Side-chain swaps in a minibinder against esterase FUS5

Target, esterase FUS5: MKKSKVLCLHGGTSSAAHFKEQLQIWPSNVLEEMDLVFLDGPFLIDNIKVPTFRWYDTQDATKLDSTFNQSIAYIEETMAKLGPFDGVLGFSQGACIAAALPGMQAQH

Starting binder: PLKFVIVLHDDDDDDDDVDKDLKFLKRYFKELGVPDPDDFDPDETLKEIEKKYSKDRKKSPDEIFKELLKDIKKAQKDESKLRIQVIIKQ

A model of the two together, with the target as the first chain:
Amino acid sequence: MKKSKVLCLHGGTSSAAHFKEQLQIWPSNVLEEMDLVFLDGPFLIDNIKVPTFRWYDTQDATKLDSTFNQSIAYIEETMAKLGPFDGVLGFSQGACIAAALPGMQAQH
Amino acid sequence: PLKFVIVLHDDDDDDDDVDKDLKFLKRYFKELGVPDPDDFDPDETLKEIEKKYSKDRKKSPDEIFKELLKDIKKAQKDESKLRIQVIIKQ
């Protein structure tokens, strides 16, 4: 029985906990094929009600590239510590990170 | 190495416009990313994302999840190919 190990990346202004709740509504026959690992983004946005995070800064264009690259490095470090991973699953902002990861890994 | 990527968007979310995200990815892959023709091709990756995005807008959730399940199982058996899935919730 092989399960795919999948790193899950939440959307902007969200969290690992919130994304885990969002995915629980997926069909059980899909979910049971994966071991899902949920990760909070490295940049805290707001902690008024609950903590929320982002992967990169879309409001300040001068910070976009640096925050994006910092998140890539953070995710690569996480995958090395907790891996090996077979896949990545991203929502919205996290989807942009997820789509870029194969190209960034190929450079390394 | 990664065997698949699953890209999720919510078409009804004003803050997460799929067209904006796709445009950002195209810019990043073409202008900021480094192409690697042996292991990763940014243009081919963008074409697959655009193709899946266009197709998945016309499919029911059941069809999308059936295809996702097939691809996950193929990746479990054949780890030599990268597979990209795009899921758009309406």

All structures and effects on binding described here were predicted by a model, and none was measured in the lab.

Step 1. The starting binder served as the template, the best design so far, and took the swap Q76→R in its third helix. Q76 had hydrogen-bonded to the target's S4 and E33 and to the backbone of K2 and E33. The prediction was essentially level, so the template stayed. Arginine kept the bonds to S4 and the E33 backbone and formed a salt bridge with E33, but let go of K2. One long polar side chain apparently served as well as the other.

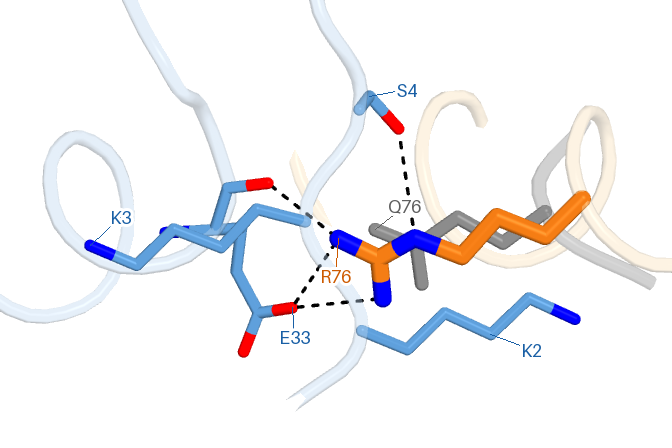
Q76→R beside target K2, K3, S4 and E33, with the old side chain in gray, the new one in orange and target residues in blue. Here and below, any dashes link polar atoms that lie close in one sampled model; the description keeps to bonds found in a majority of the models.

Step 2. The swaps were L32→K in the binder's first helix and K89→Q near its C-terminus, where neither old residue had steady contact with the target. The modelled interface improved, and this became the template. K32 lay against target M104, while Q89 only grazed F91. Lysine's long hydrocarbon stem can cover a methionine while its charge stays in water, which may have helped, though neither swap was tried alone.

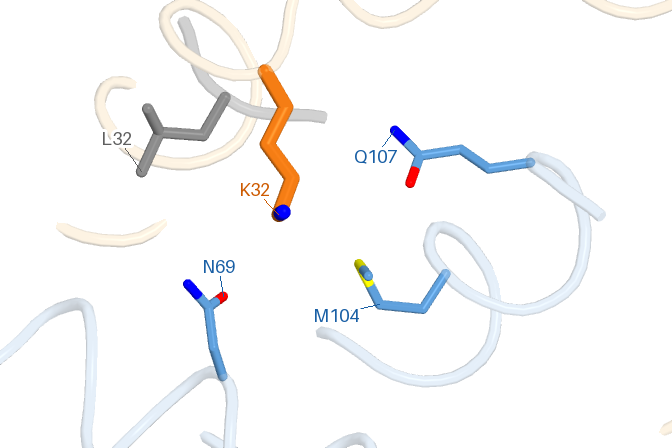
L32→K near target N69, M104 and Q107, with the old binder laid onto the new pose.

Step 3. F65→L changed a residue in the binder's third helix that had rested on target W26, P27 and V30. The result was a large predicted loss, and the swap was dropped. Leucine still reached W26 and P27, but V30 lost contact with it and with binder L68 and L69. The bigger ring probably seated this whole stretch of helix on the hydrophobic patch.

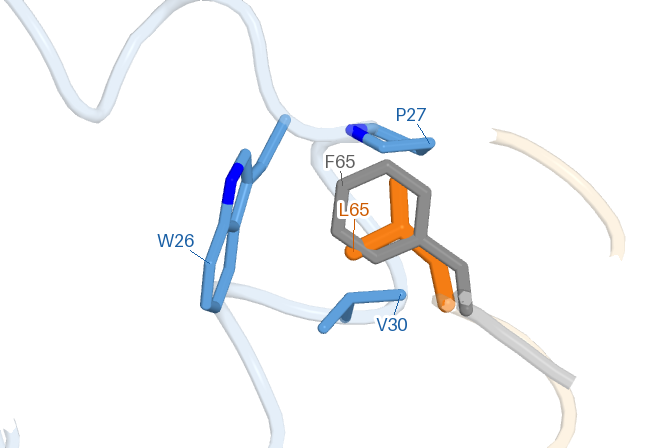
F65→L with target W26, P27 and V30.

Step 4. V5→Y in the binder's first strand came with F24→W in its first helix. V5 had touched target A98 and P102, and F24 had touched L64, F68 and C96. The pair came out behind in the prediction and was not kept. Y5 held only P102, and W24 lost C96. The salt bridge from binder R27 to target D65 also disappeared. Either larger ring may have been too bulky to settle in.

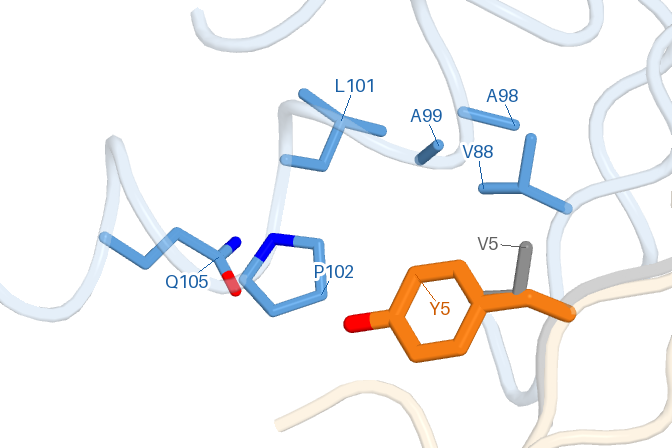
V5→Y among target V88, A98, A99, L101, P102 and Q105.

Step 5. Y28→S replaced a tyrosine in the binder's first helix that lay against target F68 and N69 and hydrogen-bonded to N69. The modelled interface deteriorated, leaving the template as it was. Serine merely brushed target D65, and the binder lost its F24 contact with C96 and its R27 bridge to D65. A hydroxyl without the ring presumably could neither cover F68 nor reach N69.

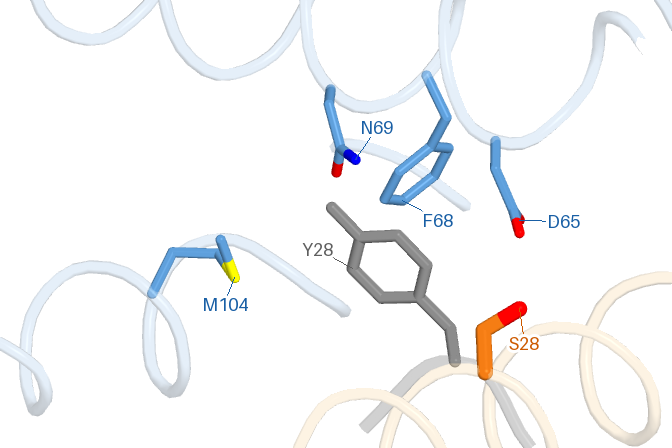
Y28→S with target D65, F68, N69 and M104.

Step 6. Q76→N shortened the binder glutamine that hydrogen-bonded to target S4 and E33. This gave a predicted loss and was discarded. Asparagine kept S4 but no longer bonded to E33. Since arginine had reached both and was tolerated, length seems to matter more than charge here.

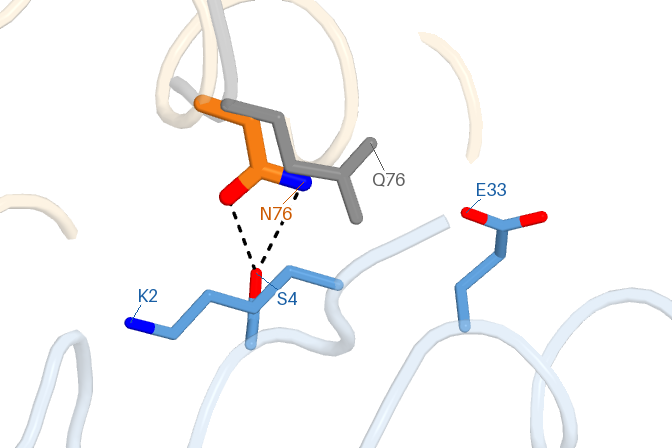
Q76→N with target K2, S4 and E33.

Step 7. D21→I and F24→L both fell in the binder's first helix. D21 had touched target C96, and F24 had touched L64, F68 and C96. The design fell behind the template in the prediction and was set aside. I21 stayed on C96, while L24 kept F68 and C96 but lost L64. Binder Y28 also lost its hydrogen bond to N69. The helix may have sat less snugly, but either swap could have been responsible.

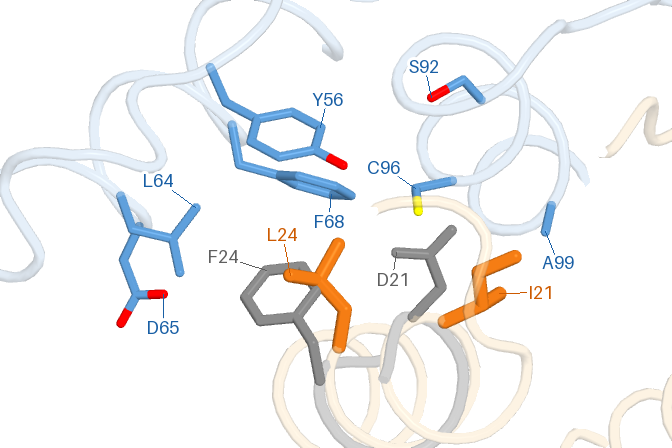
F24→L and D21→I among target Y56, L64, D65, F68, S92, C96 and A99.

Step 8. F4→Q was paired with K32→H. In the binder's first strand, F4 had covered target S4, V6, D86 and G87 while its backbone hydrogen-bonded to D86 and V88. K32 had rested on target M104. The predicted loss was severe, and both were rejected. The model could not place the binder with confidence, so there were no new contacts to read. A polar side chain might have unsettled the strand pairing, but the histidine cannot be excluded as the cause.

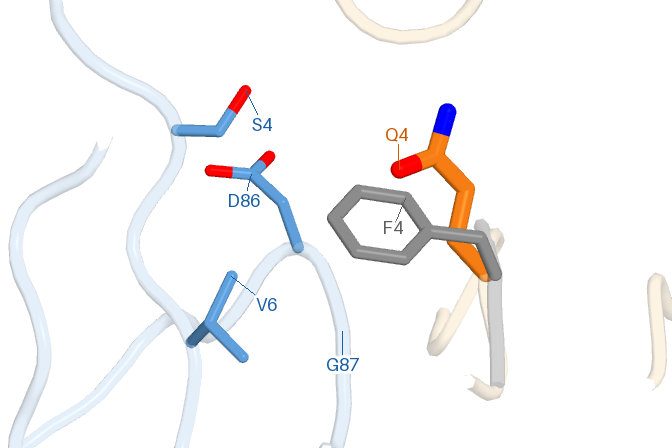
F4→Q with target S4, V6, D86 and G87.

Step 9. Y28→R and L68→Q altered the binder's first and third helices. Y28 had engaged target F68 and N69, and L68 had sat on W26 and V30. The modelled interface deteriorated sharply, so neither was carried forward. The binder shifted its pose, with R28 touching F68 and forming a salt bridge to D65, and Q68 barely reaching V30 and E33. The new charge pair probably could not make up for disturbing two largely hydrophobic patches.

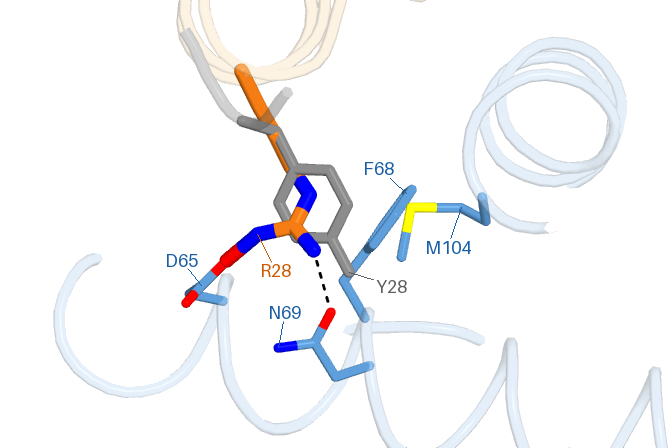
Y28→R with target D65, F68, N69 and M104.

Step 10. The swaps were L2→E near the binder's N-terminus and T45→Y in its second helix. L2 had nestled against target G87, V88 and Q105, whereas T45 had only skimmed A99. This came out far behind in the prediction and was dropped. No reliable binding pose emerged. Burying a charge beside V88 would be costly, and a tyrosine might crowd A99, but the two possibilities could not be separated.

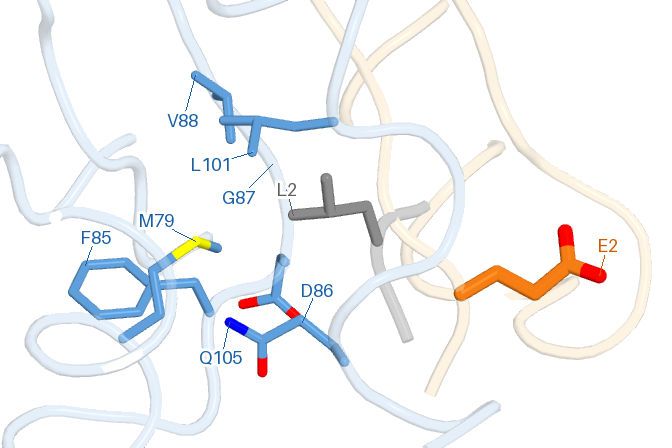
L2→E among target M79, F85, D86, G87, V88, L101 and Q105.

Step 11. P1→S and L82→V changed two binder loop residues. P1 had lightly touched target F85 and Q105, and L82 had leaned on P102. A predicted gain followed, making this the new template. S1 made similarly faint contacts, now including D86, V82 stayed on P102, and binder L69 regained a contact with target N29. These small differences do not clearly explain the gain or assign it to either swap.

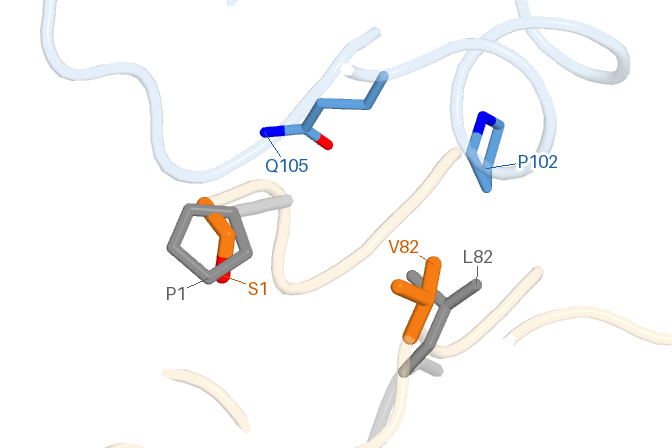
P1→S and L82→V with target P102 and Q105.

Step 12. F4→M replaced the binder ring that covered target S4, V6, D86 and G87. The modelled interface was about as good as before, and the template kept F4. Methionine lost those side-chain contacts but preserved the backbone hydrogen bonds to D86 and V88. This suggests that the strand pairing mattered more than the ring itself.

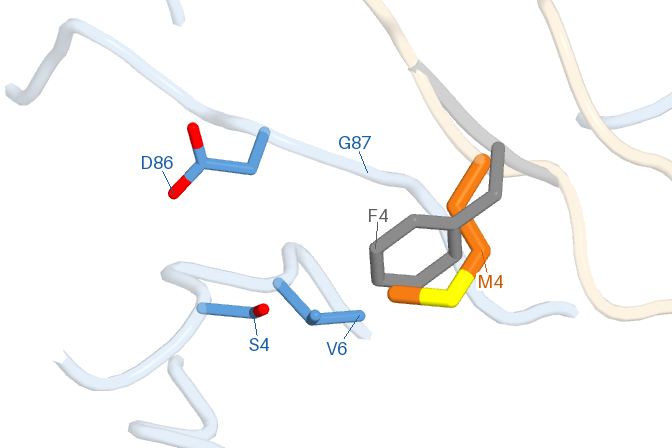
F4→M with target S4, V6, D86 and G87.

Step 13. Y28→H went in together with Q89→Y. Binder Y28 had contacted target F68 and N69, while Q89 had no stable partner. The prediction showed a heavy loss, and the pair was discarded. H28 still touched F68 and hydrogen-bonded to N69, and Y89 reached target I25 and the backbone of Q22. However, binder R27 lost its bridge to D65, and D16 left S92. The added contacts apparently did not compensate for what was disturbed.

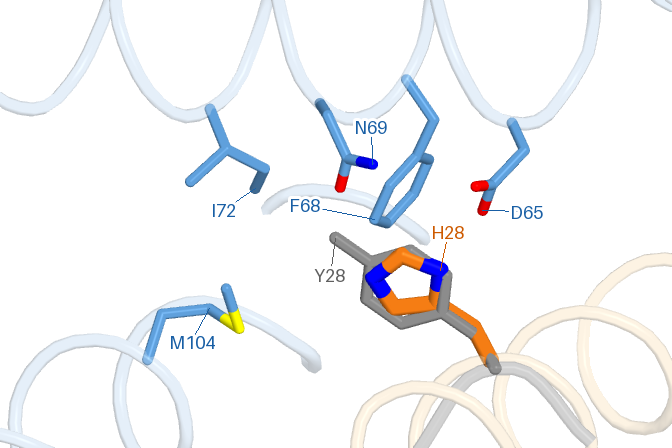
Y28→H with target D65, F68, N69, I72 and M104.

Step 14. Y28→H was made alone, again replacing the binder tyrosine on target F68 and N69. It finished far behind the template in the prediction and was not kept. Histidine held only F68, and both the R27 bridge to target D65 and the F24 contact with C96 were lost. This swap was therefore enough for a large loss without Q89→Y. Tyrosine may brace its neighbours in the helix, although the contacts do not explain why histidine fared worse than serine.

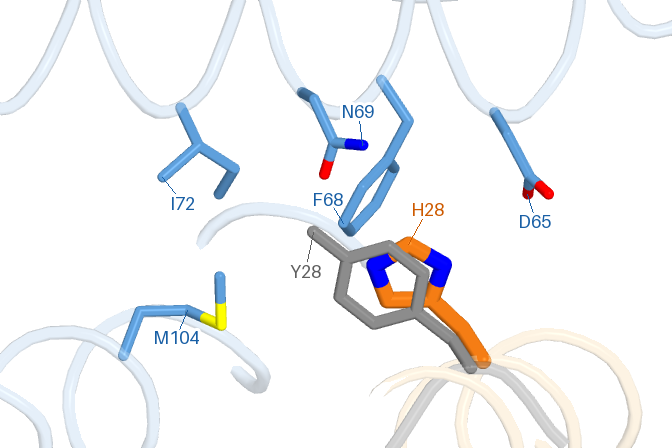
Y28→H as a single swap, with target D65, F68, N69, I72 and M104.

Step 15. R27→N replaced the arginine in the binder's first helix that formed a salt bridge with target D65. The modelled interface deteriorated badly, and R27 stayed. Asparagine found no steady partner, and the binder also lost its K3 bridge to D86 and its D16 contact with S92. A short, neutral side chain could not reproduce the charge pair, which probably helped position the helix.

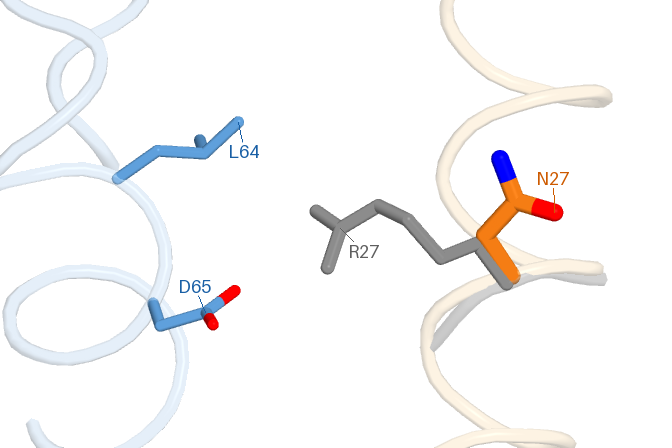
R27→N with target L64 and D65.

Step 16. D10→Y in a binder loop was combined with F24→L. D10 had lain against target F91, and F24 against L64, F68 and C96. The outcome was a predicted loss, so the template was unchanged. Y10 remained on F91, while L24 touched Y56 and L64 instead of F68 and C96. Leucine may have filled the site less well, though the tyrosine's share in the result is unknown.

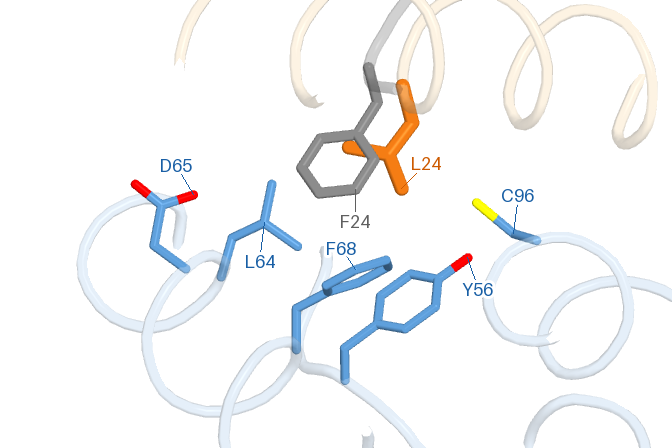
F24→L with target Y56, L64, D65, F68 and C96.

Step 17. F24→L was paired with P35→K, in the loop after the binder's first helix. F24 had contacted target L64, F68 and C96, and P35 had rested on M104. This also came out behind in the prediction and was dropped. L24 kept the old partners and added Y56, but K35 made no lasting contact, and binder Y28 lost its bond to N69. Every design with L24 had fallen behind, hinting at a preference for phenylalanine, but each carried a second swap.

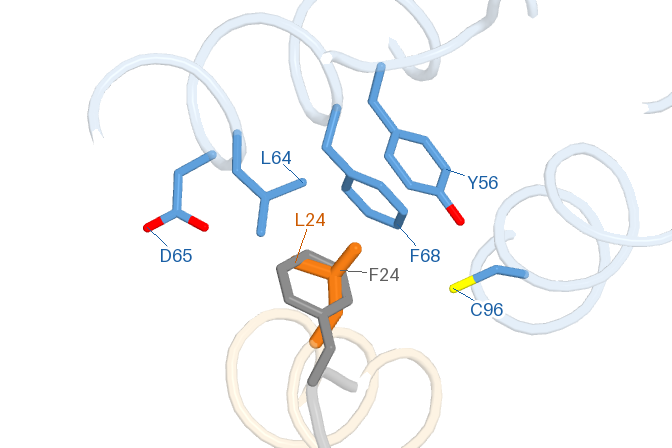
F24→L among target Y56, L64, D65, F68 and C96.

Step 18. L8→Q changed a residue in the binder's first strand that touched target F19, W26, L89 and F91, with backbone hydrogen bonds to G90 and S92. The modelled interface improved, and the swap entered the template. Glutamine kept the backbone bonds and F91 but gave up the other hydrophobic contacts. That does not explain a gain, though it suggests the leucine's packing was dispensable while the strand stayed paired.

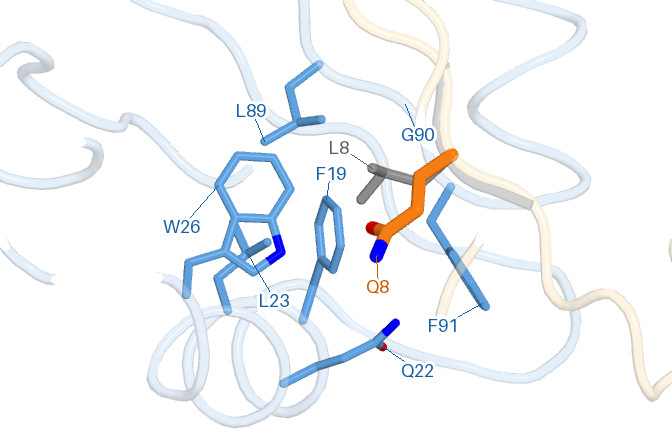
L8→Q among target F19, Q22, L23, W26, L89, G90 and F91.

Step 19. V34→I in a binder loop came with P61→L in the third helix. V34 had sat on target G103, and P61 had no regular target contact. The pair brought a predicted loss and was rejected. I34 touched Q107 instead, L61 found no steady partner, and the binder lost the contacts of P35 with M104 and F40 with P102. The extra bulk may have displaced the loop, or removing the proline may have acted indirectly.

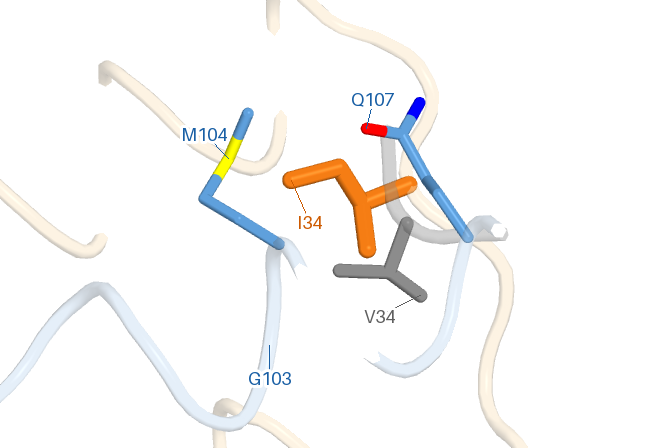
V34→I with target G103, M104 and Q107.

The best design overall was the template from step 18, carrying P1→S, L8→Q, L32→K, L82→V and K89→Q. It came out far ahead of the starting binder in the prediction, with a confidently modelled interface.

Final binder: SLKFVIVQHDDDDDDDDVDKDLKFLKRYFKEKGVPDPDDFDPDETLKEIEKKYSKDRKKSPDEIFKELLKDIKKAQKDESKVRIQVIIQQ

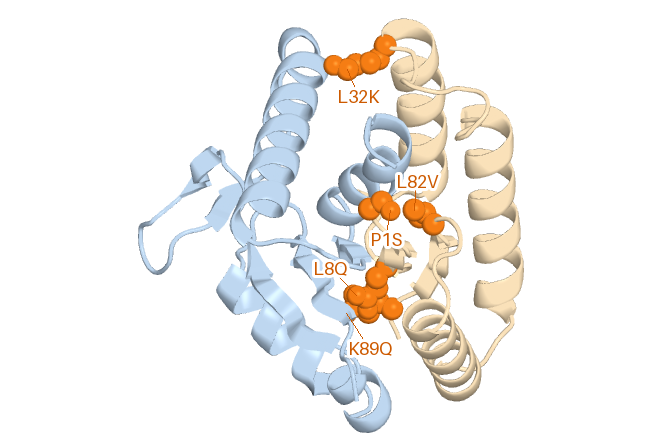
The whole final complex, with the target in pale blue, the binder in pale orange and side chains that differ from the start as orange spheres.

For this target, the predictions favored a binder strand running through positions 3 to 8, its backbone paired with target D86, V88, G90 and S92. Some side chains there had latitude: methionine could replace F4, and glutamine beat leucine at position 8. Hydrophobic L2 and compact V5 look worth keeping, although glutamate at 2, glutamine at 4 and tyrosine at 5 lost only in paired swaps.

In the binder's first helix, the model favored R27 opposite target D65 and Y28 against F68 and N69. Asparagine at 27 and serine or histidine at 28 each brought a predicted loss on their own. With less certainty, it favored F24 on target L64, F68 and C96, and K32 on M104.

In the binder's third helix, the predictions favored a large aromatic at 65, with L68 beside it, over the target's W26 and V30 patch. Position 76 did best with a polar side chain long enough to reach both S4 and E33 of the target, whether glutamine or arginine. Above all, they argued against shortening the side chains at 27, 28, 65 and 76, and new contacts elsewhere were no guarantee of a better modelled interface.